The target is human mitochondrial mRNA pseudouridine synthase RPUSD3.

Target sequence: LGVRPVPEDAGFGTEARHQRQPRGSCQRSGPLGDQPFAGLLPKNLSREELVDALRAAVVDRKGPLVTLNKPQGLPVTGKPGELTLFSVLPELSQSLGLREQELQVVRASGKESSGLVLLSSCPQTASRLQKYFTHARRAQRPTATYCAVTDGIPAASEGKIQAALKLEHIDGVNLTVPVKAPSRKDILEGVKKTLSHFRVVATGSGCALVQLQPLTVFSSQLQVHMVLQLCPVLGDHMYSARVGTVLGQRFLLPAENNKPQRQVLDEALLRRLHLTPSQAAQLPLHLHLHRLLLPGTRARDTPVELLAPLPPYFSRTLQCLGLRLQ

Starting nanobody (VHH), numbered sequentially along the chain: EVQLVESGGGLVKPGGSLRLSCAASGFTFSRNAAAWFRQAPGKEREFVSAISYTGDTYYARSVKGRFTISRDNAKNSLYLQMNSLRAEDTAVYYCAAEIGLDTFIDAQRYDYWGQGTLVTVSS

Structure prediction before any mutation:
């Protein structure tokens, strides 16, 4: 796998405008009870409670655009009857005073991640933005920046991650699997070449704060890209077991070791996070869609930046590890 | 090269039915996400229905209960059964497909599109 430097012109933005992180909560934590991490959706959430949570998650409204900070673990789409963002859009629209206007998903973070979701009550605005995002992707211009905390520090401070990926259905779970040297038959059967850019913003305690910009769309792309860098995303209970350690060195394990397992963190990291192994098995995925670039109102205007604040559990982890987004 | 070709459009009276088909070459529906979108005259393209890699189905509110998406892996084809058609269903219907999707309802995620088939619902 190759990692290459990324030009710094537009993709990652400036660091001077980042929000303040809460202080001190990690240092004063006693034993965590049954709720180890703040800001997660409750289990047994009712439909009305989900609508209330999403209304409170609105971070911006500009004309027909409604921007959410989606909680981690909330699916956008799902099985029939499942509570999802898509399933409650009518109630959310009514709750926001939009009544007869249908909210459309323009862009969303993935199920496992938290962060920005862009909705529109106006079909024309949705269409314009969707064309903008498609054009940017085809031109390999990043518009989305994720923040992640990784267990491990990438060898390079920035670069590109390229991988051919395939979806496999294993033991009732859809898993993303790298494919070495894909053939034309592989491509016809669902193997796709993927690309992301990364930049290490900070390191501490054997972990990194990493900015990730996907340039392709594929399920779990960023999680698997970080596994391929031997630096799994913190809270990755799907793919982290594919990184093994022998005598202090990390390596990729064979495909039969691809089954999801709860992530195992070393003792020093557990102490820094003030977590028991049982609590660490409940870590939410530390992957957050933090920044999204939108076109300006006129064609020559500079892009408009949307930001979603880091979730409380994410900020706690940064404080425990001595990492700063800035 | 991936090509998607829609067929089955036509003129139908309100309350009638049509079945749209989308045949693929250079792409296999059996292990990938696929969707139908539509664009009415003078309006923007909108989501109609999607089927996931594992076969879960999704519908826009305006068509739920009336339209059924399905696929036939042996024929490598995607279908949209449209029942109880209304005048507002008049549109060009597009087949769309994408590899590796985790979200199926936003158009910006689909790279492969057909040229469309016209459905007209009129007395």
């Amino acid at each position: 796998l190759g990692v290459r430097p990324v030009p710094e012109d537009a993709g990652f933005g400036t660091e001077a405008r980042h929000q303040r992180q809460p202080r001190g909560s990690c240092q004063r934590s006693g034993p965590l009870g049954d709720q180890p991490f703040a800001g997660l959706l409750p289990k047994n959430l009712s439909r009305e409670e989900l609508v209330d949570a999403l209304r409170a998650a609105v971070v911006d409204r500009k004309g027909p655009l409604v921007t959410l900070n989606k909680p981690q673990g909330l699916p956008v789409t799902g099985k029939p009857g499942e509570l999802t963002l898509f399933s409650v859009l009518p109630e959310l629209s009514q709750s926001l005073g939009l009544r007869e206007q249908e909210l459309q998903v323009v862009r969303a973070s993935g199920k496992e991640s938290s962060g920005l979701v862009l909705l529109s009550s106006c079909p024309q605005t949705a269409s314009r933005l969707q064309k903008y995002f498609t054009h940017a992707r085809r031109a390999q211009r990043p518009t989305a920046t994720y923040c992640a905390v990784t267990d491990g520090i990438p060898a390079a401070s920035e670069g590109k991650i390229q991988a051919a990926l395939k979806l496999e259905h294993i033991d009732g779970v859809n898993l993303t699997v790298p494919v070495k040297a894909p053939s034309r038959k592989d491509i016809l059967e669902g193997v796709k070449k993927t690309l992301s850019h990364f930049r290490v913003v900070a390191t501490g305690s054997g972990c990194a704060l990493v900015q990730l910009q996907p340039l392709t769309v594929f399920s779990s792309q960023l999680q698997v890209h970080m596994v391929l860098q031997l630096c799994p995303v913190l809270g990755d209970h799907m793919y982290s077991a594919r990184v093994g350690t022998v005598l202090g060195q990390r390596f990729l394990l064979p495909a039969e070791n691809n089954k999801p397992q709860r992530q195992v963190l070393d003792e020093a990291l557990l102490r820094r996070l003030h977590l028991t192994p049982s609590q660490a098995a409940q870590l939410p995925l530390h992957l957050h869609l933090h920044r999204l670039l939108l076109p300006g109102t006129r064609a020559r205007d500079t892009p408009v930046e949307l930001l979603a604040p880091l979730p409380p559990y994410f900020s706690r982890t940064l404080q425990c590890l001595g990492l700063r987004l800035q | 090269e991936v090509q998607l070709v829609e067929s089955g459009g036509g003129l139908v009276k309100p309350g009638g039915s049509l079945r749209l088909s989308c045949a693929a070459s250079g792409f296999t529906f059996s292990r990938n996400a696929a969707a139908w979108f539509r664009q009415a005259p003078g309006k923007e393209r909108e989501f109609v229905s999607a089927i996931s890699y594992t076969g879960d189905t999704y519908y826009a509110r305006s068509v739920k209960g009336r339209f059924t998406i399905s696929r036939d892996n042996a024929k490598n084809s995607l279908y949209l059964q449209m029942n109880s058609l209304r005048a507002e269903d008049t549109a060009v219907y597009y087949c769309a497909a994408e590899i590796g999707l985790d979200t199926f309802i936003d158009a910006q995620r689909y790279d492969y599109w057909g040229q469309g088939t016209l459905v007209t619902v009129s007395s």

All structures and effects on binding described here were computed, not measured.

## Mutant 1: Y59F

The first change removed the hydroxyl from the binder's Tyr59, a CDR2 residue that only grazed the target's Phe86. Predicted binding was about the same, so the starting design remained the template, the best design so far on which each new mutant was built. Phe59 brushed Phe86 just as lightly, suggesting that the hydroxyl contributed little.

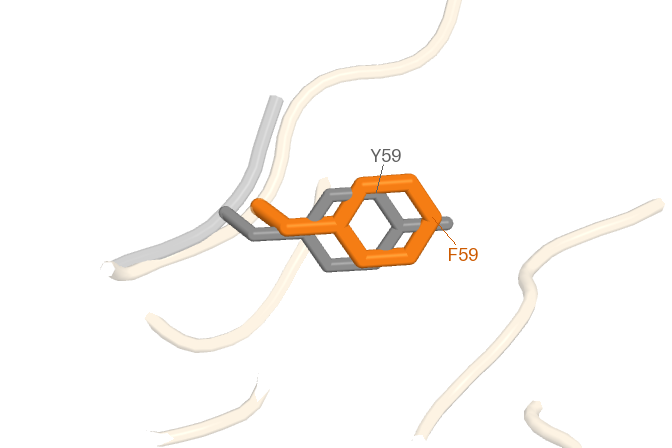
Y59F, with the old side chain in gray and the new in orange; target residues, blue in close-ups, are too distant to appear here. The close-ups each come from a single predicted structure, whose polar contacts are dashed; a bond that most other predictions lack is treated as absent in the text.

## Mutant 2: D102F

Asp102 in CDR3 lay against the target's Ser219 and hydrogen-bonded to it through its own backbone. With phenylalanine there, the mutant came out far behind in the prediction and was dropped. The binder could not be placed reliably, so there were no trustworthy new contacts to read. A large, nonpolar ring may simply not fit where the small, charged aspartate sat.

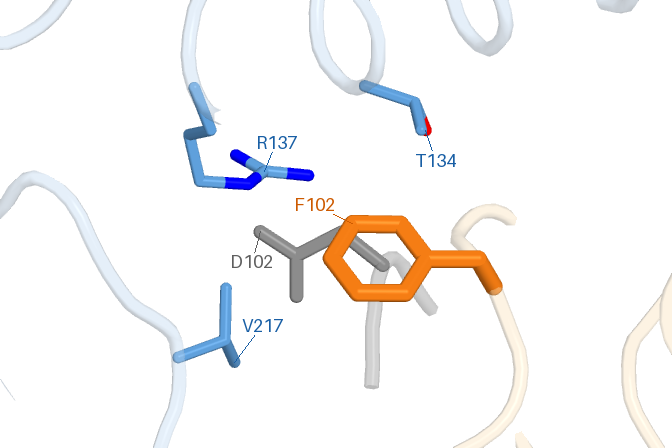
D102F, with the old binder laid onto the new pose, and target residues Thr134, Arg137 and Val217.

## Mutant 3: Q108Y

Further along CDR3, Gln108 rested against the target's Gln130 and Phe133, with a backbone hydrogen bond to Arg137. The tyrosine mutant scored above the starting design and became the template.

Tyr108 kept those contacts, added a backbone hydrogen bond to the target's Thr134, and reached Arg107, both lying against it and hydrogen-bonding to it. Tyrosine probably suits this spot because its ring offers a broad surface to phenylalanine and arginine neighbors while its hydroxyl can still make polar contacts.

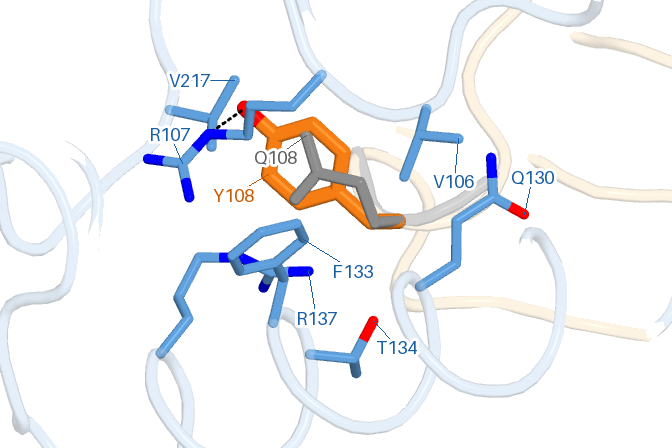
Q108Y among target residues including Arg107, Gln130, Phe133 and Arg137.

## Mutant 4: Y53L

Tyr53 in CDR2 touched the target's Leu167 and hydrogen-bonded to its backbone. Replacing it with leucine left predicted binding essentially unchanged, and the template stayed. Leu53 still touched Leu167 but could not make the hydrogen bond, which suggests that this bond was worth little.

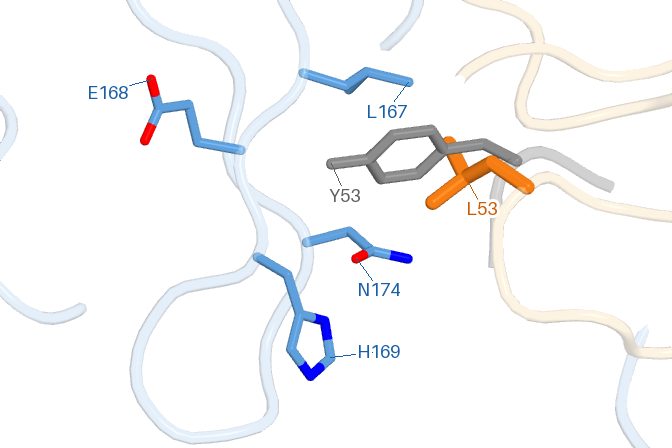
Y53L beside the target's Leu167, Glu168, His169 and Asn174.

## Mutant 5: R109L

Arg109 in CDR3 leaned on the target's Val217 and donated a hydrogen bond to the backbone of Ala108. The leucine mutant scored level with the template and was not kept. Leu109 held on to Val217 and lost the hydrogen bond, so neither that bond nor the positive charge appeared essential.

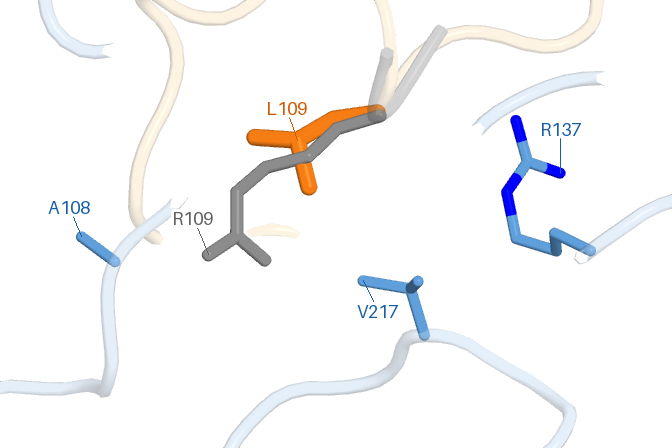
R109L with the target's Ala108, Arg137 and Val217.

## Mutant 6: Y53T

This change put the much smaller threonine in place of Tyr53, the binder's partner for the target's Leu167. The prediction was again about even, and tyrosine stayed. Thr53 hardly reached the target's Leu167 and Asn174. Together with the leucine result, this implied that the interface depended little on this side chain.

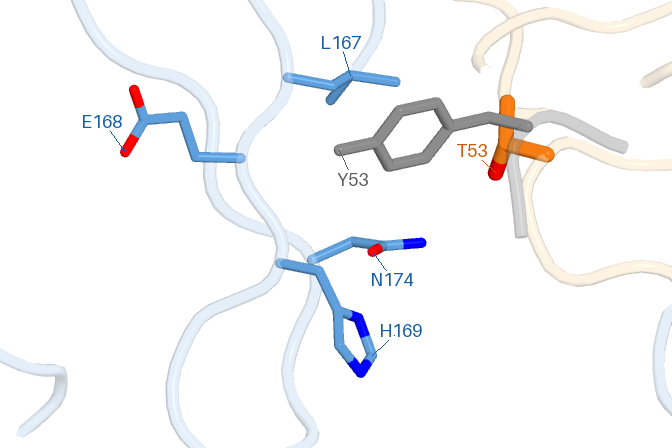
Y53T near the target's Leu167, Glu168, His169 and Asn174.

## Mutant 7: R109E

Glutamate reversed the charge of Arg109, which contacted the target's Ala108 backbone and Val217. Predicted binding was neither stronger nor weaker, leaving the template as it was. Like leucine, Glu109 kept only the Val217 contact. The position seemed to have no strong preference between the two charges.

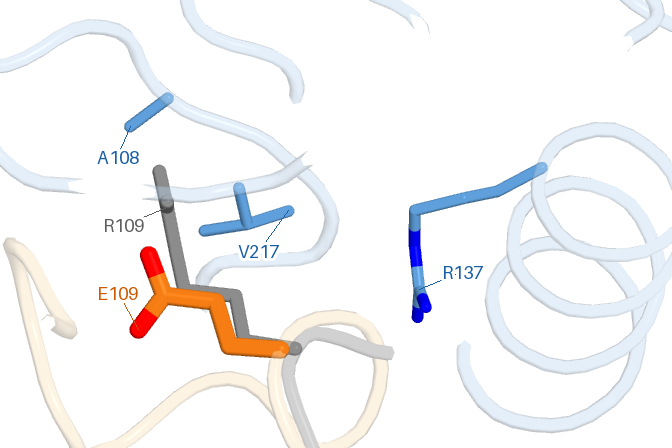
R109E with the target's Ala108, Arg137 and Val217.

## Mutant 8: R109Q

Next, neutral, polar glutamine replaced the same arginine beside the target's Ala108 and Val217. This mutant came out slightly ahead in the prediction, and R109Q joined Q108Y in the template.

Gln109 touched Val217, just as leucine and glutamate had, so its own contacts did not explain the small edge. Elsewhere, the binder's Asp102 gained a hydrogen bond to the target's Asn174, while some CDR3 packing against Ser219 and Val76 was lost.

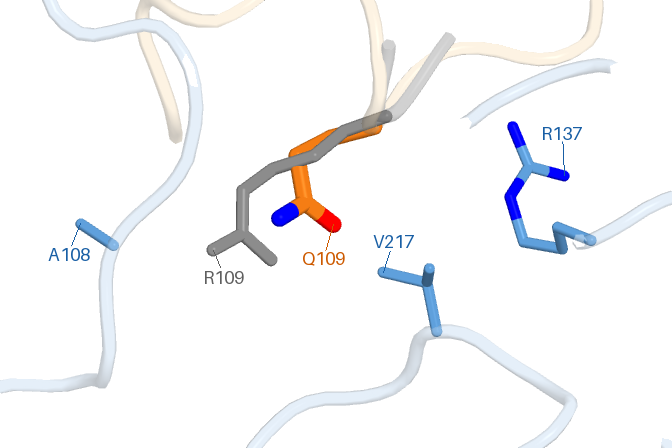
R109Q with the target's Ala108, Arg137 and Val217.

## Mutant 9: I99V/D102Q

Two CDR3 residues changed together. In the template, Ile99 sat against the target's Gly190 and Lys192, while Asp102 hydrogen-bonded to Asn174 and, through its backbone, to Ser219. Predicted binding was weaker, and neither change was carried forward.

Val99 kept both neighbors and added the target's Phe218. Gln102 touched the target's Gly110 and Ser219, trading the aspartate's hydrogen bonds for one to the Gly110 backbone. Given D102F, losing the aspartate is a plausible cause, but the two changes were not tested separately.

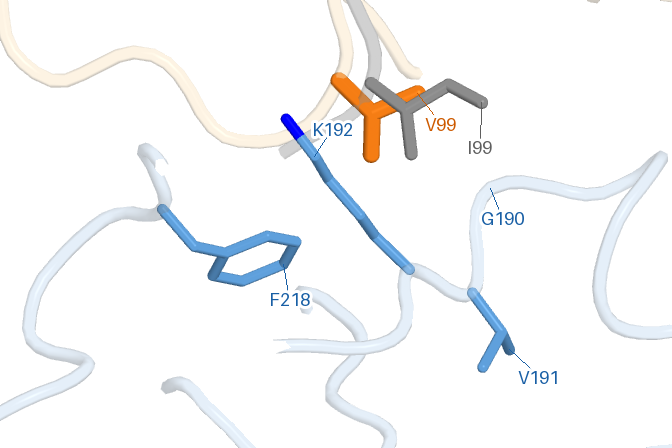
I99V with the target's Gly190, Val191, Lys192 and Phe218.

## Mutant 10: Y58Q/D106I

Tyr58 in CDR2 lay along the target loop from Thr77 to Pro80, hydrogen-bonding to the Gly78 backbone. Asp106 in CDR3 touched the target's Val106 and hydrogen-bonded to Gln130. The double mutant scored above the template and replaced it.

Gln58 preserved the Gly78 bond and contacted the target's Thr77 and Phe86. Ile106 gave up the Gln130 bond but spread across Val105, Val106 and Arg107 on a target strand. A branched, nonpolar side chain plausibly suits that valine-rich stretch better than a carboxylate, which is costly to pull out of water. Still, the gain belonged to the pair, since neither change was tried alone.

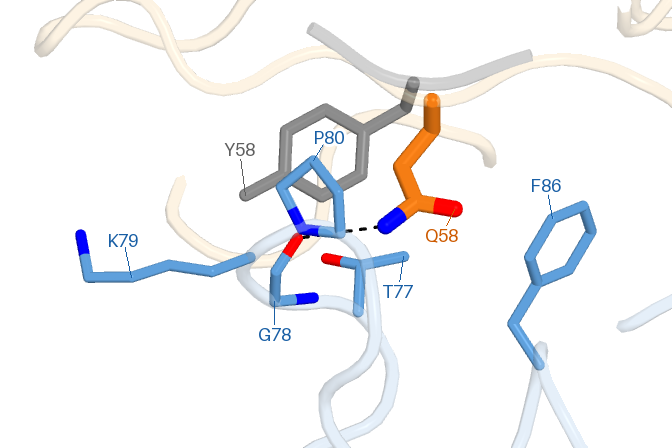
Y58Q with the target's Thr77, Gly78, Lys79, Pro80 and Phe86.

## Mutant 11: F27Q/N32H

Both changes fell in CDR1, where Phe27 skimmed the target's Leu188 and Asn32 only just reached Glu189 and Gly190. The mutant tied with the template in the prediction and was set aside. Gln27 settled more closely against Leu188, while His32 had only a glancing contact with Glu189. These positions were probably too peripheral to matter much.

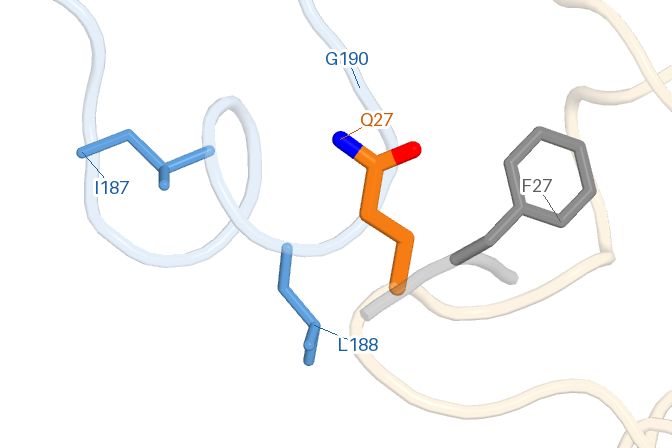
F27Q near the target's Ile187, Leu188 and Gly190.

## Mutant 12: Y108H

The binder's Tyr108 now contacted the target's Arg107, Gln130, Phe133 and Val217, with a hydrogen bond to Arg107. Histidine in its place scored about the same, and the template kept tyrosine.

His108 lost Arg107 and Val217 but stayed against Gln130 and Phe133, touched Thr134 and hydrogen-bonded to the backbone of the target's Val106. Its own backbone bonds to Gln130 and Arg137 persisted. An aromatic ring with a polar group, which both residues offer, may be what this site favors.

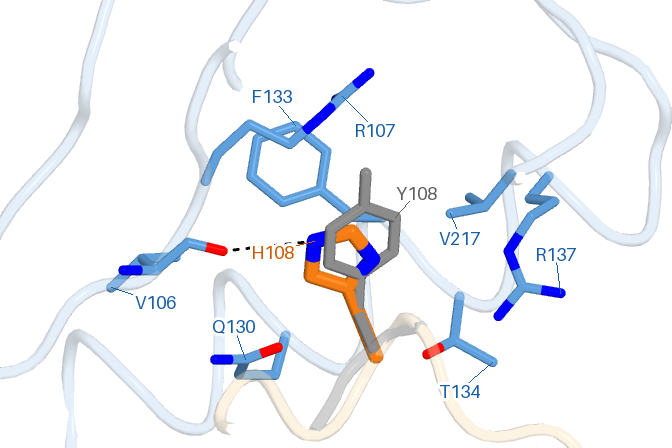
Y108H among target residues including Val106, Arg107, Gln130 and Phe133.

## Mutant 13: N32Y/T103E

Asn32 in CDR1 was at the fringe of the target's Glu189 and Gly190, and Thr103 in CDR3 rested on Val76. With tyrosine and glutamate at these positions, predicted binding was far weaker, and the mutant was discarded.

The binder shifted on the target. Tyr32 found no consistent partner, while Glu103 hydrogen-bonded to the backbones of the target's Val76 and Lys111. The binder's framework residue Glu44 lost its hold on Ser127. Either larger side chain could have displaced the binder, and the new hydrogen bonds apparently did not make up for it.

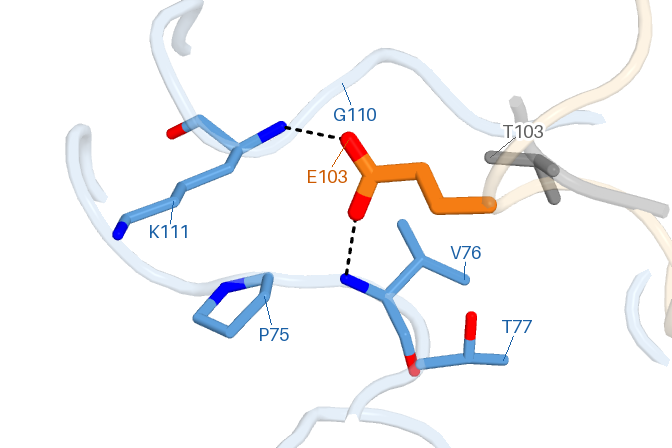
T103E with target residues including Val76, Thr77, Gly110 and Lys111.

## Mutant 14: I99L

Ile99, the CDR3 residue against the target's Gly190 and Lys192, became its isomer leucine. The prediction hardly moved, and isoleucine stayed. Leu99 touched the same residues, suggesting that the exact branching mattered little.

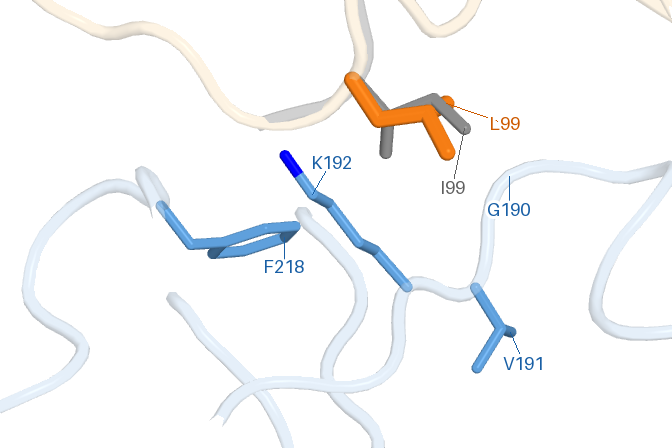
I99L with the target's Gly190, Val191, Lys192 and Phe218.

## The final design

The best design was mutant 10, carrying Y58Q/D106I/Q108Y/R109Q. It came out far ahead of the start in the prediction, with a confidently modelled interface.

Final sequence: EVQLVESGGGLVKPGGSLRLSCAASGFTFSRNAAAWFRQAPGKEREFVSAISYTGDTQYARSVKGRFTISRDNAKNSLYLQMNSLRAEDTAVYYCAAEIGLDTFIIAYQYDYWGQGTLVTVSS

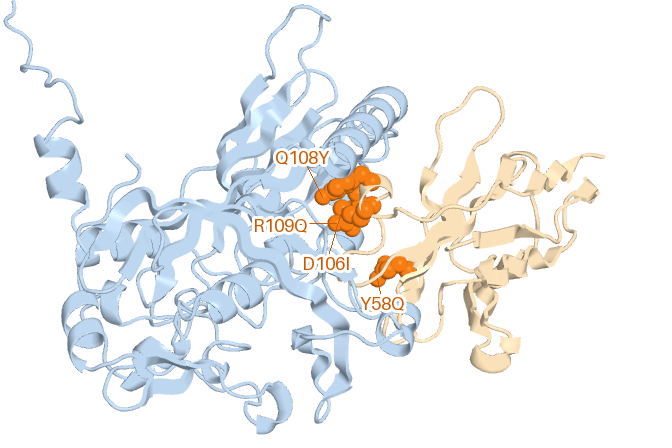
The final complex, with the target in pale blue, the binder in pale orange and the changed side chains as orange spheres.

## What RPUSD3 wants from a binder

The predictions favored an interface carried mainly by CDR3. The clearest preference was a polar aromatic residue at binder position 108, tyrosine or histidine, against the target's Gln130 and Phe133. Isoleucine at 106, along the target's Val105 to Arg107 strand, was favored together with glutamine at 58 in CDR2. Glutamine at 109 had a slight edge over arginine.

Around these, the final model kept a nonpolar residue at binder position 99 and salt bridges from the binder's Glu98 to the target's Lys192 and from its Asp111 to Arg137 and Arg138. Binder positions 53 and 59 tolerated the changes tried, as did CDR1 with F27Q/N32H.

The predictions argued against a bulky ring at 102 and against the pairs I99V/D102Q and N32Y/T103E. Every mutant that fell behind enlarged residue 102 or 103, so the cautious choice is to keep both small and polar, as aspartate and threonine.